# Side-chain swaps in a minibinder against a DUF3455 domain-containing protein

Target, a DUF3455 domain-containing protein: MTSLPRTFRHRTASALLLALAMTSAQTAMAQTAPAALQPADAHHIVATLSATGVQIYVCKRDGDKPLAWVFKAPLAELYDASGKLVVKHGAGPSWEASDGSKITGKVLQQAPNTSEAGAIPLLLLQATNVGGAGLLSGVRYVQRLQTHGGIAPAQPCTEEGQEGRSPYLAQYVFLD

Starting binder: MDFFDAFYENEESAREGLEIVEELIRFAKKMLRDGKITEEEAENFLKRFREKRKELKKALKNR

Co-folded model of the target and the binder:
């Protein structure tokens, strides 16, 4: 170890103070699902993926009611923390991993996104395996969290069968 | 087939894919302005979307 002048010894205390400040900032970044969206019997996260895509709506008339946007399907790509595309998300709803494993979901619970009034709700879904073995084959639940956007287009639709897209971001957590 | 691979099959689908990517670019910028995502998150999203836009524009130019 190199010998250092006495003035260098005083700087070691300053480094400790900076480390403590950085530790406090890290705790503010943790995120968890609301209690209502936590399944009672699932304890293991298979994957946490970042979604970018659109919610697709179709213009429909329901009986005597005015034309309205009705949700049709998602069209989204799900990426891991390294930026690799891992899962495609589409109609069903369905999730298909690049390894060929595939699940469909059924909504069990939803909660409003209280942080963003113009965002689609948070979800808990029950998963069913419909594909081969792989990343998703053991998944029993999917959570949709940290949603941004995705609600029906603000411009009213004017023609039955017209499609509209709403961009959205979300985090999807896959549990077994 | 990947999510965006179908958008390279013909001119009509490539134009639709380009529209979606442009919508996503505008949306990511809006989310950053509104403080809904971090600068790091926005930079990662925008880098990905701009790359996809470049690829789709190249595919349309070469048809």
């Amino acid at each position: 170890m190199t010998s250092l002048p006495r003035t260098f010894r005083h700087r070691t205390a300053s480094a400790l103070l900076l480390a403590l400040a950085m530790t406090s900032a890290q705790t503010a970044m943790a995120q968890t699902a609301p209690a209502a969206l936590q399944p009672a019997d699932a304890h293991h996260i298979v994957a946490t993926l970042s979604a970018t895509g659109v919610q697709i709506y179709v213009c429909k008339r329901d009986g005597d009611k005015p034309l309205a946007w009705v949700f049709k399907a998602p069209l989204a790509e799900l990426y891991d923390a390294s930026g690799k595309l891992v899962v495609k998300h589409g109609a069903g709803p369905s999730w298909e991993a690049s390894d060929g494993s595939k699940i469909t979901g059924k909504v069990l619970q939803q909660a409003p996104n209280t942080s963003e009034a113009g965002a689609i709700p948070l979800l808990l879904l029950q998963a069913t395996n419909v594909g081969g073995a792989g990343l998703l084959s053991g998944v029993r639940y999917v959570q949709r969290l940290q949603t941004h956007g995705g609600i029906a287009p603000a411009q009213p639709c004017t023609e039955e069968g017209q499609e509209g897209r709403s961009p959205y971001l979300a985090q999807y957590v896959f549990l077994d | 087939m990947d999510f965006f691979d179908a958008f390279y099959e013909n001119e009509e689908s490539a134009r639709e894919g380009l529209e979606i990517v442009e919508e996503l670019i505008r949306f990511a910028k809006k989310m950053l302005r509104d403080g809904k995502i971090t600068e790091e998150e926005a930079e990662n999203f925008l880098k990905r979307f701009r790359e996809k836009r470049k690829e789709l524009k190249k595919a349309l130019k070469n048809r």

All structures and binding outcomes here are computed predictions rather than measurements.

## E16K + L24A + K36E

For predicted binding, E16K + L24A + K36E is very harmful, so the starting design remains the parent sequence, the best so far. In it, binder Glu16 forms a salt bridge with target Arg165, while Leu24 and Lys36 rest against target Gly53 and Glu116. The mutant cannot be placed reliably. A lysine facing Arg165 may be repelled, but any of the swaps could contribute.

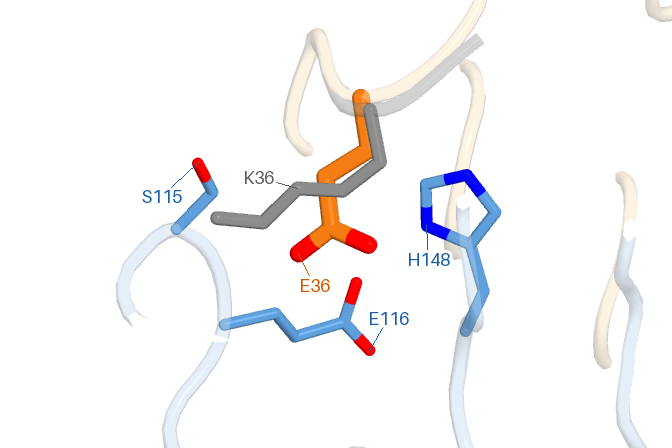
K36E on the earlier pose near target Ser115, Glu116 and His148, with the old side chain gray, the new one orange and target residues blue. These views use one predicted model apiece and draw its polar contacts as dashes; the description keeps to bonds found in a majority of the models.

## M1G + E23D

The M1G + E23D mutant is predicted to bind about as tightly as the parent sequence and is set aside. Binder residue 1 loses its backbone hydrogen bond to target Lys88. The shorter Asp23 gives up a salt bridge to target Arg165 and only grazes Pro167, while binder Phe7 gains contact with target Leu75. Neither lost bond appears essential.

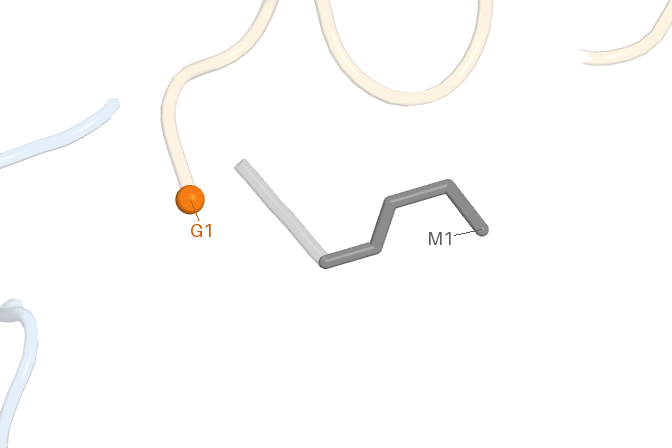
M1G, with the old binder laid onto the new pose and no target residue near enough to draw.

## F3L + I20K

The expected effect of F3L + I20K on affinity is strongly detrimental, and both swaps are dropped. Binder Phe3 normally lies against target Leu75, Ala76, Glu77 and Lys88, and Ile20 against target Arg165. No dependable pose emerges for the mutant. Losing the broad aromatic face, putting a positive charge beside arginine, or both could be responsible.

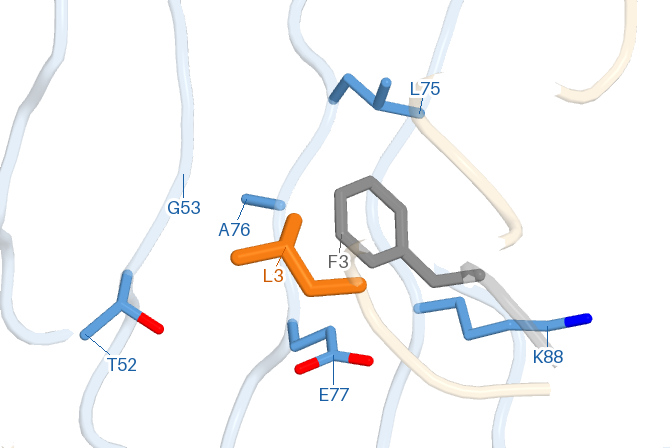
F3L on the earlier pose, with target Thr52, Gly53, Leu75, Ala76, Glu77 and Lys88.

## M1Q + E23R + K52R

Within the binder, M1Q + E23R + K52R decreases predicted affinity and is not kept. Gln1 loses hold of target Lys88, while Arg52 preserves the salt bridge to target Glu77. Binder Arg23 only brushes target Arg165, with which Glu23 pairs. Since the Asp23 mutant tolerates losing that bridge, the added positive charge is a plausible culprit.

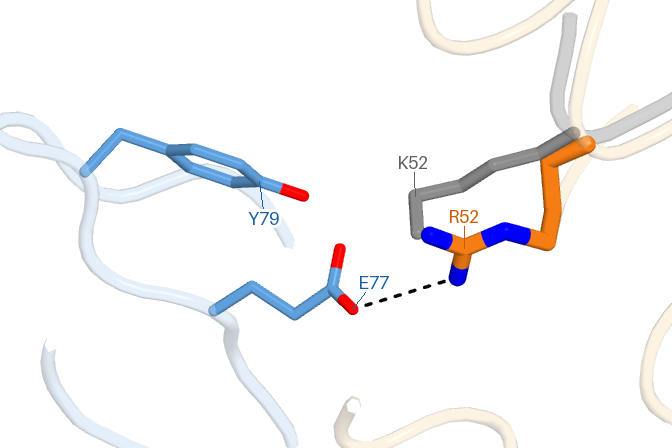
K52R beside target Glu77 and Tyr79.

## K36E + E41Q

Think of K36E + E41Q as a predicted upgrade to binding; this mutant becomes the parent sequence. Binder loop residue 36 leaves target Glu116 to lie against Gln146 and hydrogen-bond with His148. In helix 3, Gln41 meets target Ala81, where Glu41 has no lasting contact.

The pose also shifts. Binder Phe3 leaves target Lys88 and gains Thr52, Gly53 and Val54, while binder Glu19 and Glu23 lose their bridges to target Arg165. The gain may come from either swap or from the new seating as a whole. It also suggests that K36E alone does not explain the first mutant's result.

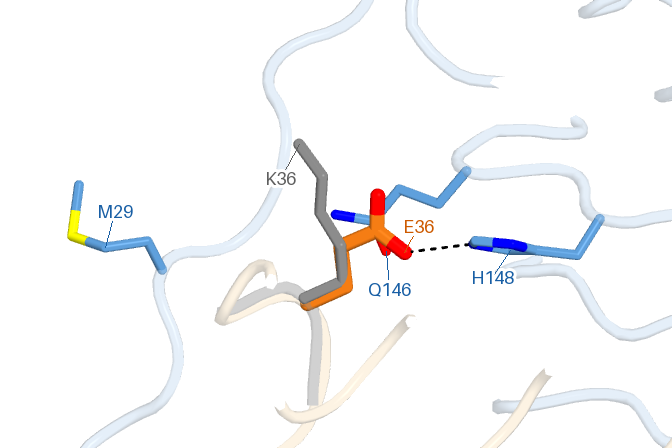
K36E near target Met29, Gln146 and His148, with the old binder laid onto the new pose.

## E16F + K30R + G35D

For modelled binding, E16F + K30R + G35D is severely harmful and goes no further. Binder Phe16 touches target Arg165 but cannot form glutamate's salt bridge. Arg30 loses the bridge from Lys30 to target Glu116, and Asp35 loses a backbone hydrogen bond to target Met29. Binder Phe3 and Ile20 also slip off target Glu77 and Val54, respectively. With so much disturbed, the cause is uncertain.

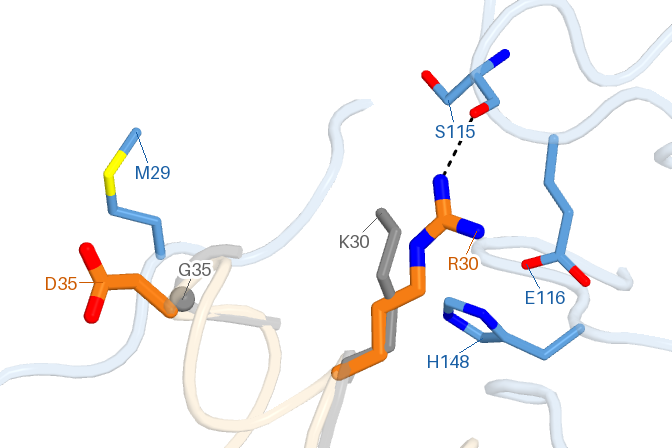
K30R + G35D with target Met29, Ser115, Glu116 and His148.

## G35D + E40D

The G35D + E40D mutant is expected to bind about as tightly as the parent sequence, which stays. The binder again loses its backbone bond to target Met29, along with Glu40's faint contact with target Ala81 and Ser82. Binder Phe45 also comes away from target Thr52 and Tyr79. That this is tolerated points toward E16F or K30R as the trouble in the previous mutant.

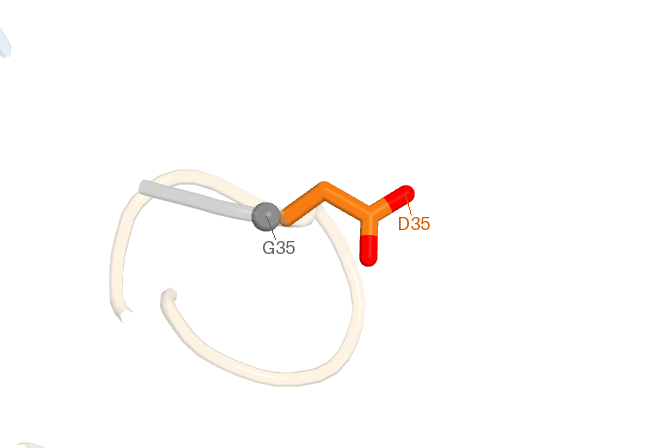
G35D, with no target residue near enough to draw.

## F27Y + K30E

No effect on affinity is expected from F27Y + K30E, and neither swap is adopted. Binder Tyr27, in helix 2, occupies the same patch as phenylalanine: target His148, Gly149, Pro167, Tyr168 and Leu169. Glu30 trades a salt bridge with target Glu116 for a like-charge approach but hydrogen-bonds to His148, perhaps compensating. The bridge from binder Lys30 therefore looks dispensable.

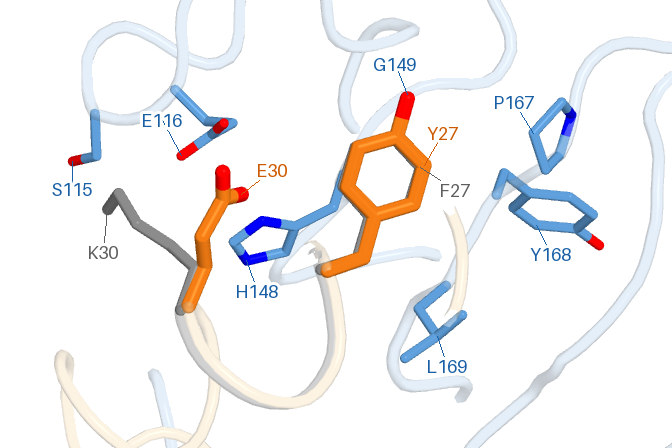
F27Y + K30E with target Glu116, His148, Gly149, Pro167, Tyr168 and Leu169.

## F27Y + M31F

The F27Y + M31F change decreases the binder's computed affinity and is discarded. Tyr27 keeps the usual ring contacts. Binder Phe31 retains methionine's contacts with target His148, Leu169 and Gln171 and adds Gln146 and Ala170, while binder Asn44 loses a hydrogen bond to the backbone of target Ser82. Tyr27's earlier tolerance casts suspicion on M31F, though the contacts do not clearly explain the decline.

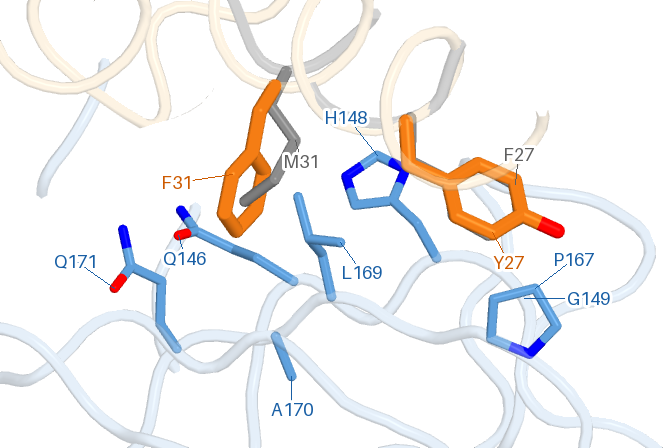
F27Y + M31F with target Gln146, His148, Pro167, Leu169, Ala170 and Gln171.

## I20V + V21A + R48K

Consider I20V + V21A + R48K an upgrade to predicted binding, carried forward as the new parent sequence. Binder Arg48 merely rests on target Tyr79, whereas Lys48 hydrogen-bonds to it and forms a salt bridge with target Glu77. The smaller Val20 keeps target Pro167 but releases Val54 and Arg165. Binder position 21 makes no stable target contact either way.

Binder Glu16 now also lies against target Arg165 and hydrogen-bonds to its backbone, possibly using room freed by Val20. The new polar contacts may outweigh binder Asp2's approach to the like-charged target Glu77, but no mutant separates the three swaps.

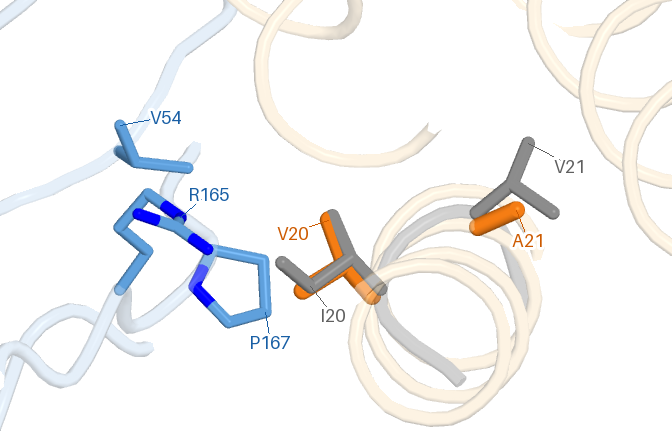
I20V + V21A with target Val54, Arg165 and Pro167.

## F7W + E16P

For binding to the target, F7W + E16P is predicted to be very harmful, leaving the parent sequence in place. Binder Trp7 lies on target Arg165 just as Phe7 does. Pro16, however, loses the salt bridge, hydrogen bond and close fit that Glu16 has with that arginine. Proline can also distort a helix, making E16P the likelier cause.

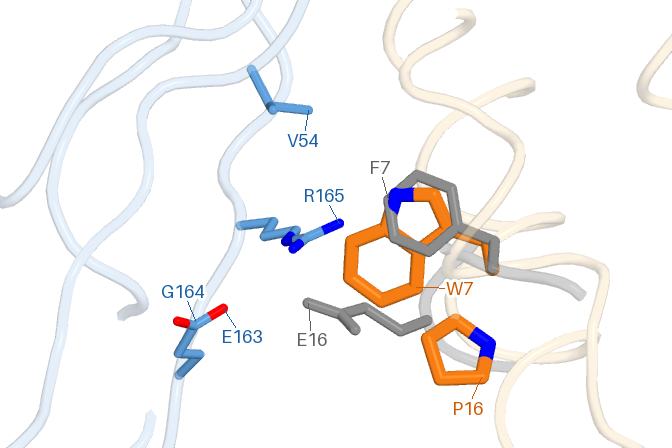
F7W + E16P with target Val54, Glu163, Gly164 and Arg165.

## S13N + F27Y

In the model, the S13N + F27Y mutant binds about as tightly as the parent sequence and does not replace it. Binder Asn13, like serine, only skims target Arg165. Tyr27 again covers target His148, Gly149 and Pro167 through Leu169, suggesting that the ring does the work and the hydroxyl adds little.

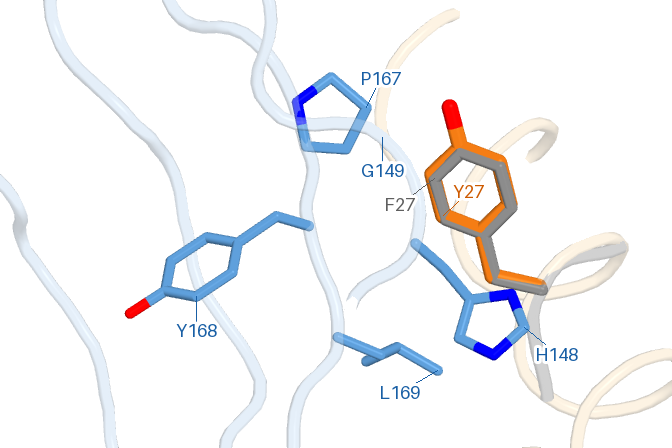
F27Y against target His148, Gly149, Pro167, Tyr168 and Leu169.

## F27Y + K30E + M31Y

The predicted effect of F27Y + K30E + M31Y on affinity is negligible, so the parent sequence stands. Binder Tyr27 holds its patch, and Glu30 again puts an acid near target Glu116. Tyr31 reaches beyond methionine's contacts with target His148 and Leu169 to hydrogen-bond with the backbones of Gln146, Ala170 and Gln171. Binder Leu24 and Glu36 lose their links to target Leu169 and His148, respectively, possibly cancelling the gain. With tyrosine tolerated, bulk alone seems not to explain the Phe31 mutant.

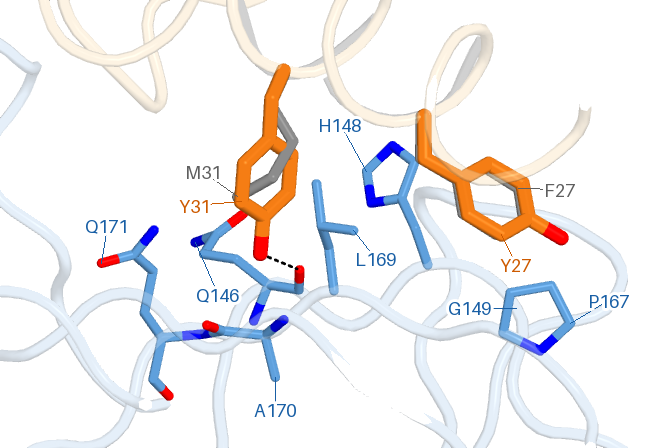
F27Y + M31Y with target Gln146, His148, Pro167, Leu169, Ala170 and Gln171.

## M31Y + E36L

Within the binder, M31Y + E36L does not appreciably alter predicted affinity and is left behind. Tyr31 bonds to the backbones of target Gln146 and Ala170. Binder Leu36 touches target Gln31 and Gln146 but lacks glutamate's hydrogen bonds to His148 and Gln171. An acid at binder position 36 thus seems optional, at least alongside Tyr31.

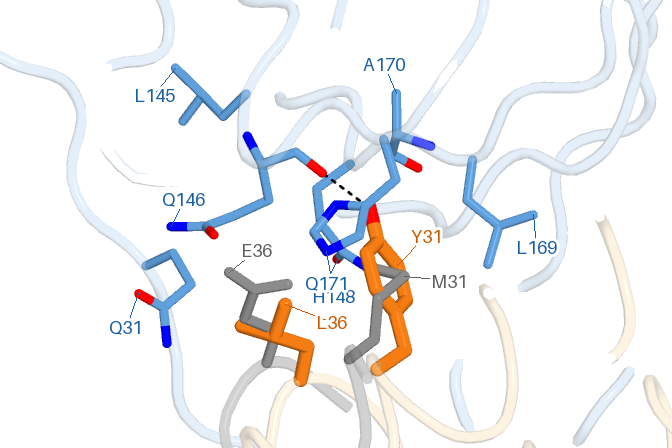
M31Y + E36L with target Gln31, Gln146, His148, Leu169, Ala170 and Gln171.

## F7Q + E16L + E36R

Think of F7Q + E16L + E36R as a downgrade to modelled binding; none of it is retained. Binder Gln7 leaves target Arg165, and Leu16 touches that arginine and Leu75 without glutamate's polar bonds. Arg36 turns from target Gln146 and His148 to Glu116 and the Ser115 backbone. The pose shifts, with binder Phe3 returning to target Lys88 from Thr52, Gly53 and Val54. This resembles the starting arrangement, so a positive residue at binder position 36 may encourage that seating.

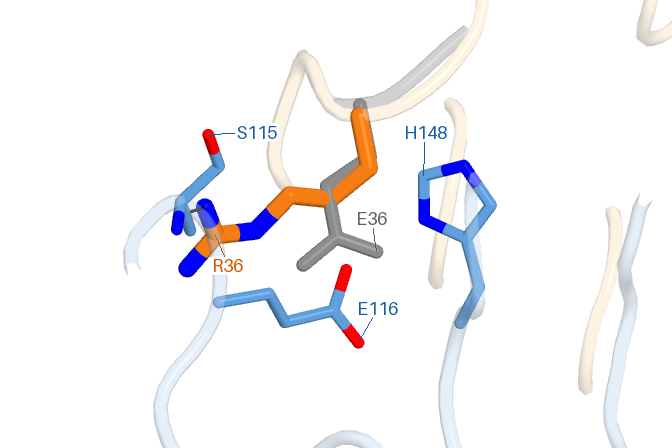
E36R near target Ser115, Glu116 and His148, with the old binder laid onto the new pose.

## L18I + M31Y

For predicted binding, L18I + M31Y is inconsequential, and the parent sequence is kept. Binder position 18 stays clear of the target with either side chain. Tyr31 again bonds to the backbones of target Gln146, Ala170 and Gln171, while binder Leu24 loses target Leu169 and binder Glu36 loses its bond to target His148. Tyrosine appears to exchange contacts without net benefit.

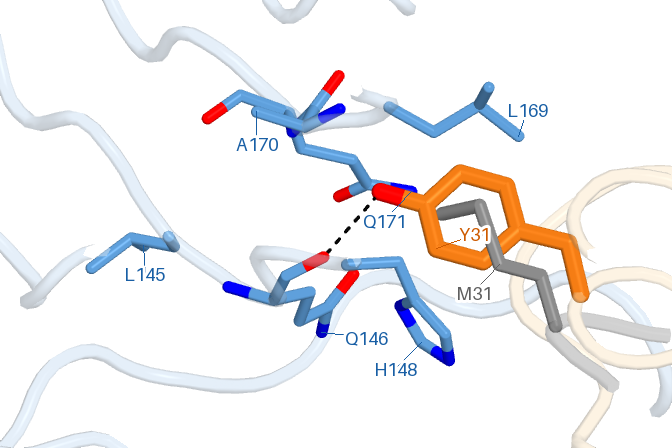
M31Y with target Leu145, Gln146, His148, Leu169, Ala170 and Gln171.

## The resulting design and what the target favors

The best design carries I20V + V21A + K36E + E41Q + R48K. It is predicted to bind far better than the start, with a confidently modelled interface.

Final binder: MDFFDAFYENEESAREGLEVAEELIRFAKKMLRDGEITEEQAENFLKKFREKRKELKKALKNR

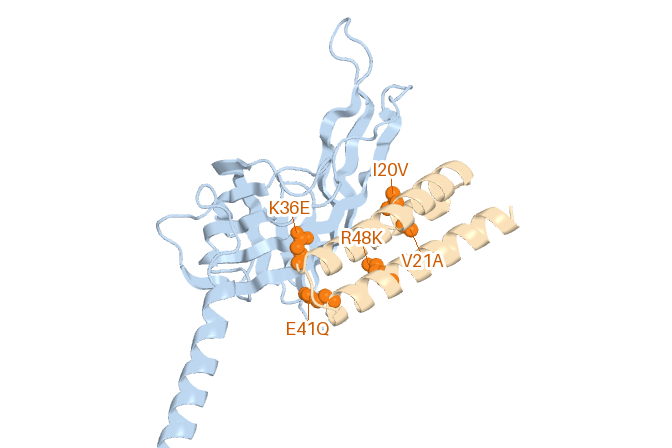
The final complex, with the target pale blue, the binder pale orange and side chains that differ from the start as orange spheres.

The predictions favor a hydrophobic face over the target's strands. Binder Phe3 covers target Thr52 through Val54 and Leu75, while Phe45 and Phe49 meet target Thr52. Binder Val20, Leu24 and an aromatic residue at 27, either phenylalanine or tyrosine, gather around target Pro167. Methionine or tyrosine at binder position 31 suits target His148 and Leu169.

Around that face, they favor binder Glu16 against target Arg165 and binder Lys48 against target Glu77 and Tyr79. Binder Glu36 by target His148 and Gln41 by target Ala81 accompany the preferred pose, although leucine at 36 is tolerated with Tyr31. Binder positions 13, 18, 35 and 40 accept the swaps tried, and position 30 accepts glutamate.

The predictions argue most consistently against replacing binder Glu16, since every mutant that does so fares worse. They also disfavor positive charges at binder positions 20 and 23 near target Arg165, and give reason for caution with Leu3, Phe31 and Arg36 in the binder. All of these preferences are inferred from combined swaps.